# Reading a nanobody interface one replacement at a time

The target is a DUF6968 domain-containing protein from Streptomyces, and the binder is a nanobody of 119 residues. Residues are numbered sequentially along each chain shown.

Target sequence: MKNHAVIATRRLEAVARDGATFPVTLQLGAPYPDPDPAGDWICPCRLDGLSETTYEIHGVDGIQALALAADVLGSRLTEAAQDRGLTFTWGGESGLSASEVLLRPHTAGR

Starting nanobody: EVQLVESGGGLVQPGGSLRLSCAASGRIYWFYAMGWFRQAPGQEREFVALIRLRRGRTDYSDSAKGRFTISRDNAKNTVYLQMNSLKPEDTGVYFCAAPLSRSLSDTYWGQGTQVTVSS

The nanobody sits on a site built from three parts of the target. A helical face contributes Q64, L68, D71, V72, S75, R76 and E79. Strands supply Y55, E56, I57, H58 and G59. Loops add D34, D36, A38, G39, D40 and V60. The site is rich in acids, with a few nonpolar patches between them.

In the starting model, the binder meets those acids with arginines: R27 pairs with D71, R52 and R57 with D36, R55 with D40, and R102 with D34. L100, in CDR3, rests against the nonpolar side of the site, at Y55, I57 and V72.

Every structure and every binding outcome below comes from computation; nothing was measured at the bench. Each design changes the template, meaning the best design so far, and a replacement is carried forward only if the result is predicted to bind better.

## 1. Y29->I

Y29 is in CDR1, where its ring lies against L68 on the target's helical face. This replacement swaps the aromatic ring for a smaller, branched, purely nonpolar side chain.

It seems that the Y29->I variant binds the target about as strongly as the template, by prediction. The template stays as it was. I29 still rests on L68, and the likely reason for the tie is that either side chain offers a nonpolar surface to that leucine.

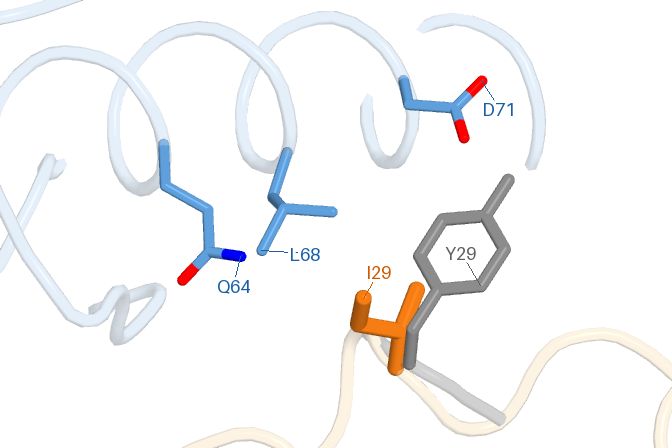
Close-up of Y29->I with target residues Q64, L68 and D71; the old side chain is gray, the new one orange and the target's residues blue. Here and below, any dashes link polar atoms that lie close in one sampled model; only those that persist from model to model count as bonds in the text.

## 2. D106->W

D106, in CDR3, touches Y55 and forms a salt bridge with R76. Tryptophan is far larger and carries no charge.

The binder bearing D106->W is predicted to engage the target less tightly than the template does, so D106 stays. The model does not settle on a placement for W106, which leaves no contacts to read. Its bulk may simply be hard to fit here.

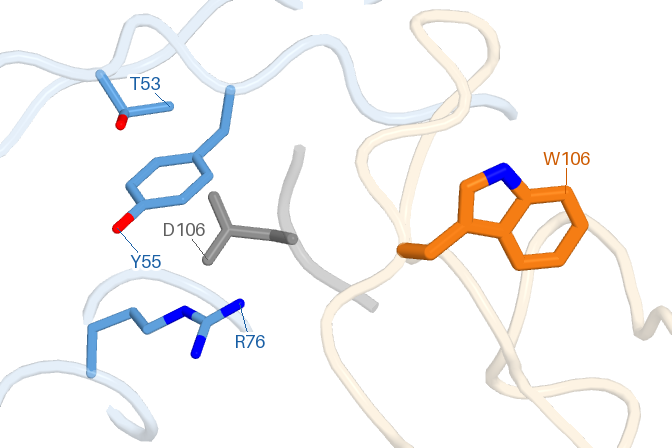
Close-up of D106->W, with the variant laid onto the earlier design's pose, and target residues T53, Y55 and R76.

## 3. R54->T

R54 is in CDR2. It lies along D40, G59 and V60, and its side chain hydrogen-bonds to the backbone of H58. Threonine is much shorter and uncharged.

For this binder, R54->T is predicted to be binding-neutral, and the template keeps R54. T54 hydrogen-bonds to D40 and still touches D40, H58 and G59, while S101 elsewhere loses its contact with E56. Threonine's small polar side chain probably preserves enough of the local contact to stand in for arginine.

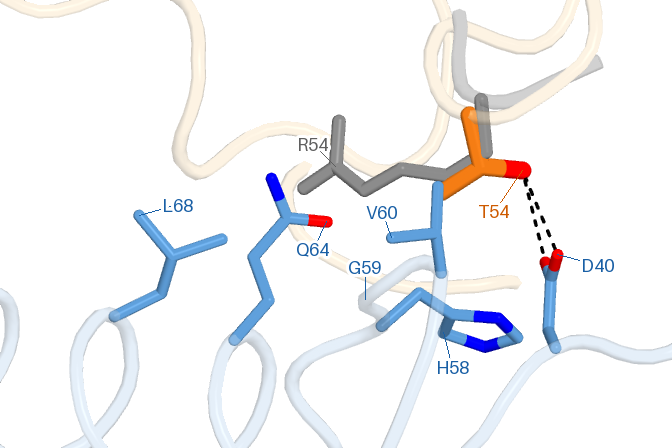
Close-up of R54->T with target residues D40, H58, G59, V60, Q64 and L68.

## 4. S105->H

S105 is a CDR3 residue at the margin of the interface, making only slight contact with T53. Histidine brings a larger ring to the same spot.

It is S105->H that is being evaluated, and the resulting binder is predicted to be as tight a binder of the target as the template. Nothing is carried forward. H105 finds no lasting contact of its own, though R27 now also lies against D71. With so little contact at this position before or after, a small effect is unsurprising.

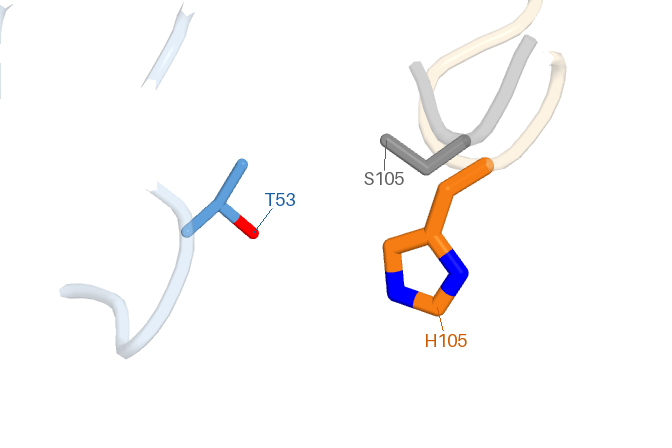
Close-up of S105->H with target residue T53.

## 5. D106->E

Back to D106, with its contact to Y55 and its salt bridge to R76. Glutamate keeps the negative charge and adds a little length.

It seems that the D106->E variant binds the target about as strongly as the template, according to the model, and D106 remains. E106 makes the same two contacts, Y55 and R76, as expected when the charge is kept and the size barely changes.

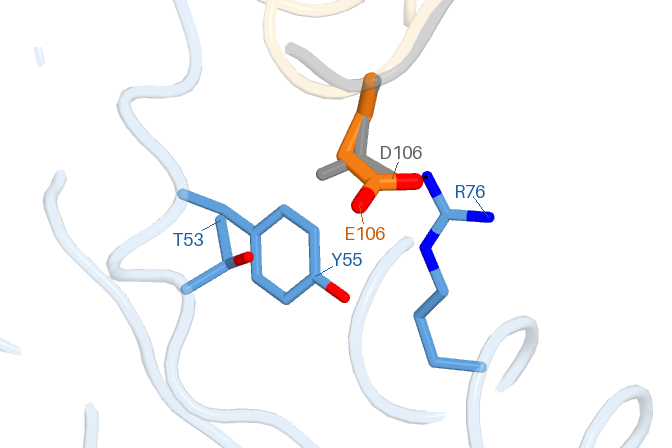
Close-up of D106->E with target residues T53, Y55 and R76.

## 6. R54->K

R54 again, touching D40, G59 and V60 and hydrogen-bonding to the backbone of H58. Lysine is also long and positively charged.

The binder bearing R54->K is predicted to engage the target as tightly as the template does, so the template is unchanged. K54 reproduces every listed contact of the arginine. The shared length and charge probably account for that.

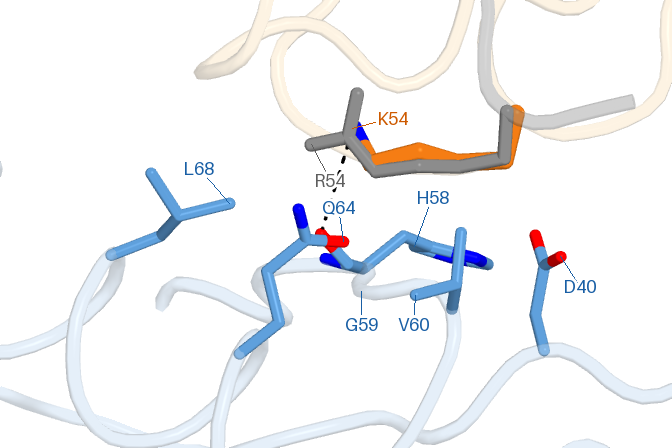
Close-up of R54->K with target residues D40, H58, G59, V60, Q64 and L68.

## 7. Y32->F

Y32, in CDR1, lies against H58 on the target. Phenylalanine keeps the ring and drops only the hydroxyl group.

For this binder, Y32->F is predicted to be binding-neutral, and Y32 stays. F32 rests on H58 just as the tyrosine did, which suggests that the hydroxyl adds little here.

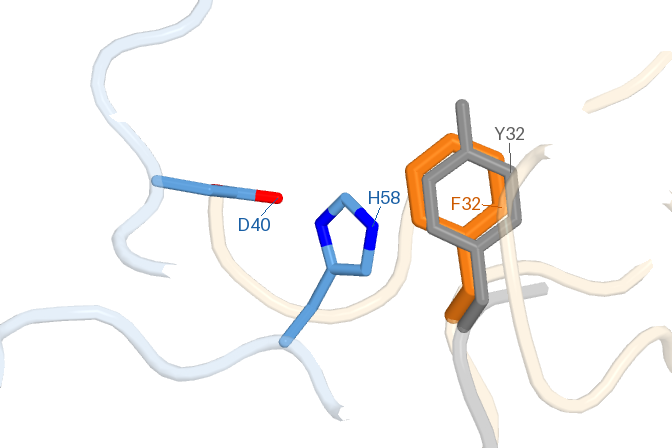
Close-up of Y32->F with target residues D40 and H58.

## 8. Y32->L/R55->S/Y108->F

Three replacements arrive together. Y32 touches H58. R55, in CDR2, forms a salt bridge with D40, and its side chain hydrogen-bonds to the backbone of A38, G39 and V60. Y108, in CDR3, hydrogen-bonds to E79. The new residues are leucine, serine and phenylalanine.

It is Y32->L/R55->S/Y108->F that is being evaluated, and the resulting binder is predicted to be a looser binder of the target than the template. All three are dropped. None of the new side chains has a settled position in the model. Losing the charge at 55 and the hydroxyl at 108 may both matter, but this design cannot divide the blame.

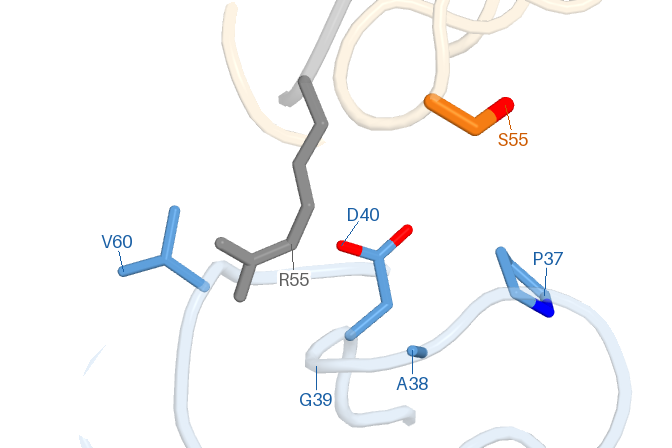
Close-up of R55->S with target residues P37, A38, G39, D40 and V60.

## 9. R57->H

R57, in CDR2, forms a salt bridge with D36. Histidine is shorter, and its ring is often uncharged at neutral pH.

It seems that the R57->H variant binds the target more strongly than the template, by prediction, so H57 joins the template. H57 lies against A38 instead of pairing with D36. Giving up a salt bridge for one small nonpolar contact does not obviously explain a gain, and the contacts leave the cause open.

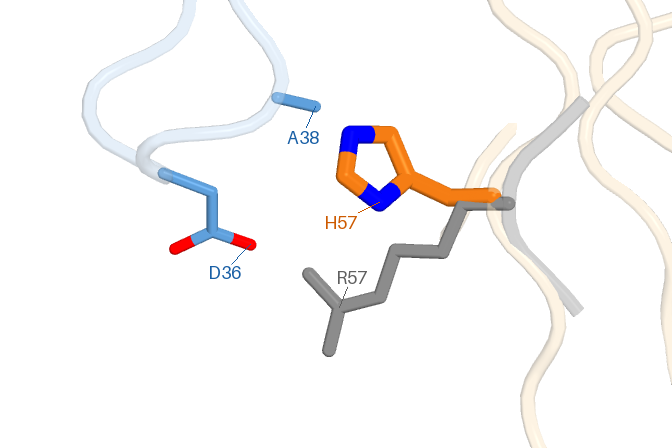
Close-up of R57->H with target residues D36 and A38.

## 10. L100->G

L100 is in CDR3, where it rests on Y55 and I57. Glycine has no side chain beyond a hydrogen.

The binder bearing L100->G is predicted to engage the target far less tightly than the template does, and L100 stays. The model gives no reliable placement for G100. The probable cause is the loss of the nonpolar side chain that covered Y55 and I57.

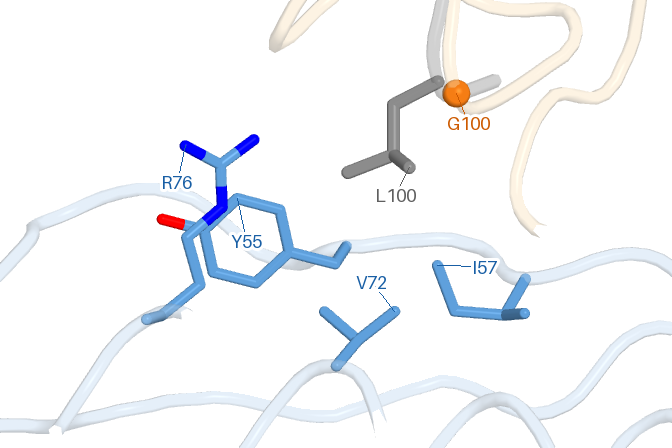
Close-up of L100->G with target residues Y55, I57, V72 and R76.

## 11. S101->D

S101, next door in CDR3, touches E56. Aspartate puts a negative charge beside that glutamate.

For this binder, S101->D is predicted to be binding-neutral, and S101 stays. D101 still touches E56, and its side chain gains a hydrogen bond to that residue's backbone. Elsewhere, D106 gains a hydrogen bond to Y55 while Y108 loses one to R76. Repulsion between the two acids may offset the new hydrogen bond.

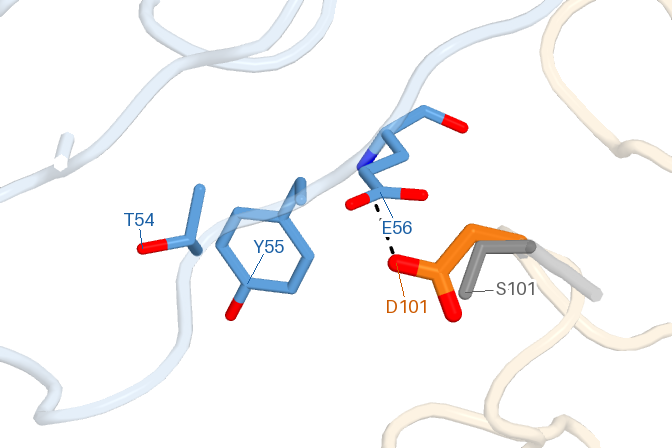
Close-up of S101->D with target residues T54, Y55 and E56.

## 12. W30->Q

W30, in CDR1, hydrogen-bonds to D71 and lies against V72 and S75. Glutamine is smaller and polar, with an amide in place of the double ring.

It is W30->Q that is being evaluated, and the resulting binder is predicted to be a tighter binder of the target than the template. Q30 is carried forward. Its side chain hydrogen-bonds to D71, including its backbone, and to S75, while still touching D71 and V72. The richer hydrogen bonding is a plausible source of the gain.

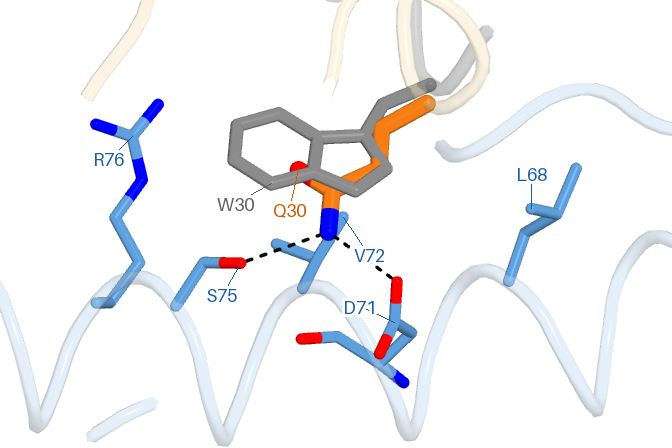
Close-up of W30->Q with target residues L68, D71, V72, S75 and R76.

## 13. R102->K

R102, in CDR3, forms a salt bridge with D34. Lysine keeps the positive charge on a slimmer side chain.

It seems that the R102->K variant binds the target more strongly than the template, in the model's estimate, so K102 is kept. K102 pairs with both D34 and D36 and also touches H58. Reaching two acids instead of one probably helps.

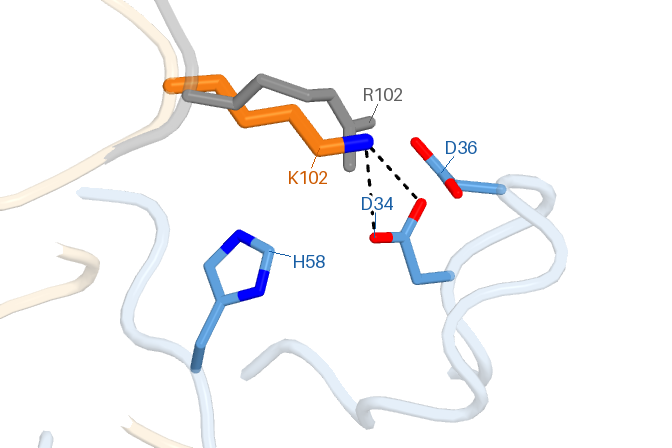
Close-up of R102->K with target residues D34, D36 and H58.

## 14. R27->K/S105->D/D106->V

Another set of three. R27, in CDR1, forms a salt bridge with D71. S105 has no steady contact with the target. D106 touches Y55, and its salt bridge to R76 is absent from the current template's model. The new residues are lysine, aspartate and valine.

The binder bearing R27->K/S105->D/D106->V is predicted to engage the target more tightly than the template does, and all three are carried forward. K27 keeps the salt bridge with D71, D105 still lacks a steady contact, and V106 still touches Y55. Valine may suit the tyrosine's nonpolar ring, but the listed contacts hardly change, and the gain belongs to the set rather than to any one member.

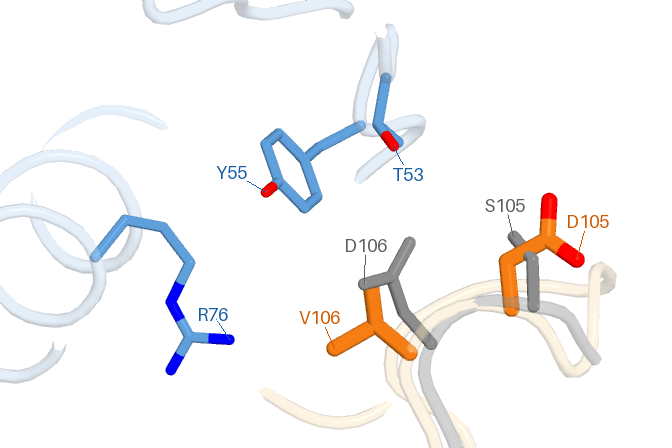
Close-up of D106->V and S105->D with target residues T53, Y55 and R76.

## 15. R55->S

Here R55->S is tried alone. In the current template, R55 forms a salt bridge with D40, touches G39, and hydrogen-bonds through its side chain to the backbone of G39 and V60.

For this binder, R55->S is predicted to hinder binding severely, and R55 stays. S55 makes no steady contact with the target, and neighboring R54 loses its contact with H58. Serine is too short and has no charge to replace the arginine's pairing with D40, which likely explains the drop.

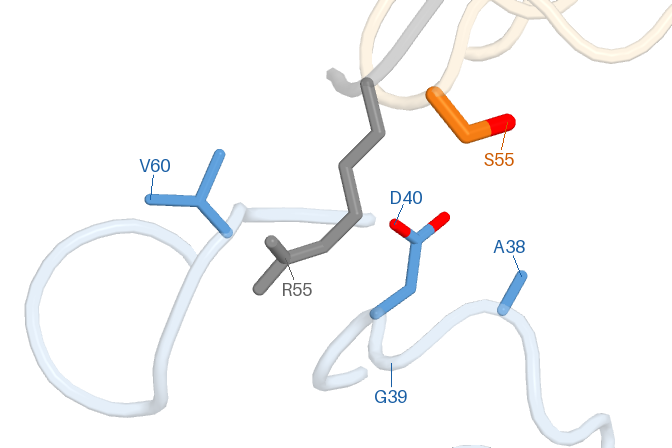
Close-up of R55->S with target residues A38, G39, D40 and V60.

## 16. Q30->I

Q30 hydrogen-bonds to D71 and S75 and touches D71 and V72. Isoleucine is similar in bulk but cannot hydrogen-bond through its side chain.

It is Q30->I that is being evaluated, and the resulting binder is predicted to be a far looser binder of the target than the template. Q30 is retained. I30 touches only V72. Y108 gains a contact with E79, while L100 loses its contact with I57. The missing hydrogen bonds to D71 and S75 are the likeliest cause.

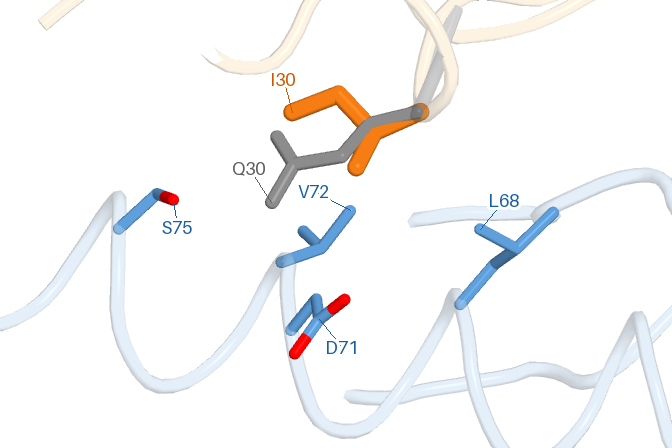
Close-up of Q30->I with target residues L68, D71, V72 and S75.

## 17. L100->G

This replacement returns on a changed template, in which L100 touches Y55, I57 and V72.

It seems that the L100->G variant binds the target far less strongly than the template, by prediction, so L100 stays. G100 again has no dependable position in the model. As before, the missing nonpolar side chain is the probable reason.

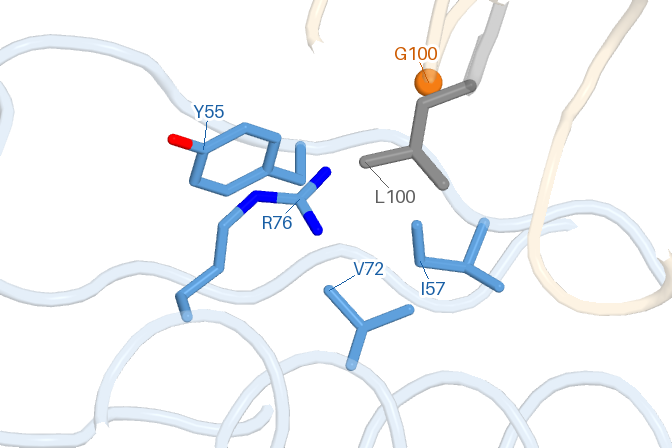
Close-up of L100->G with target residues Y55, I57, V72 and R76.

## The final design

The best design is the template that emerged from design 14. It carries R27->K, W30->Q, R57->H, R102->K, S105->D and D106->V, and it is predicted to bind far more strongly than the starting nanobody.

Final nanobody: EVQLVESGGGLVQPGGSLRLSCAASGKIYQFYAMGWFRQAPGQEREFVALIRLRRGHTDYSDSAKGRFTISRDNAKNTVYLQMNSLKPEDTGVYFCAAPLSKSLDVTYWGQGTQVTVSS

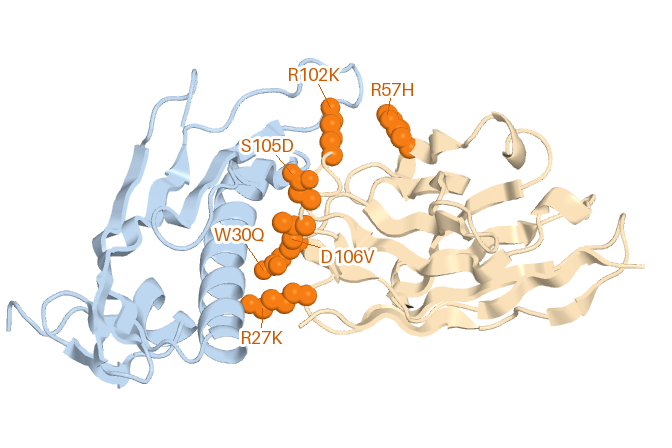
The whole final complex, with the target in pale blue, the binder in pale orange and the side chains that differ from the start as orange spheres.

## What this target wants from a binder

The predictions favor a positive charge wherever the binder faces the target's loop acids at close range. Position 55 matters most in this respect: keep arginine there, to pair with D40 and hydrogen-bond to the nearby backbone, and avoid serine. At 102, lysine is favored over arginine, with D34 and D36 both in reach. More arginine is not always better, since histidine is preferred at 57 for reasons the contacts leave unclear.

Position 100 needs a nonpolar side chain against Y55, I57 and V72. Leucine serves well and glycine fails on two templates; other nonpolar residues are untested.

Position 30 wants a side chain that can hydrogen-bond to D71 and S75. Glutamine is favored over tryptophan, and isoleucine is best avoided.

At 106, aspartate and glutamate look equivalent, and tryptophan is disfavored. Valine appears in a better design, but only alongside R27->K and S105->D, so its own contribution is unknown, as are theirs.

Other positions are forgiving in the replacements tried singly: 29 accepts isoleucine, 32 phenylalanine, 54 threonine or lysine, 101 aspartate and 105 histidine. Y108 was changed only as part of a set, so keeping its hydrogen-bonding hydroxyl is the cautious choice.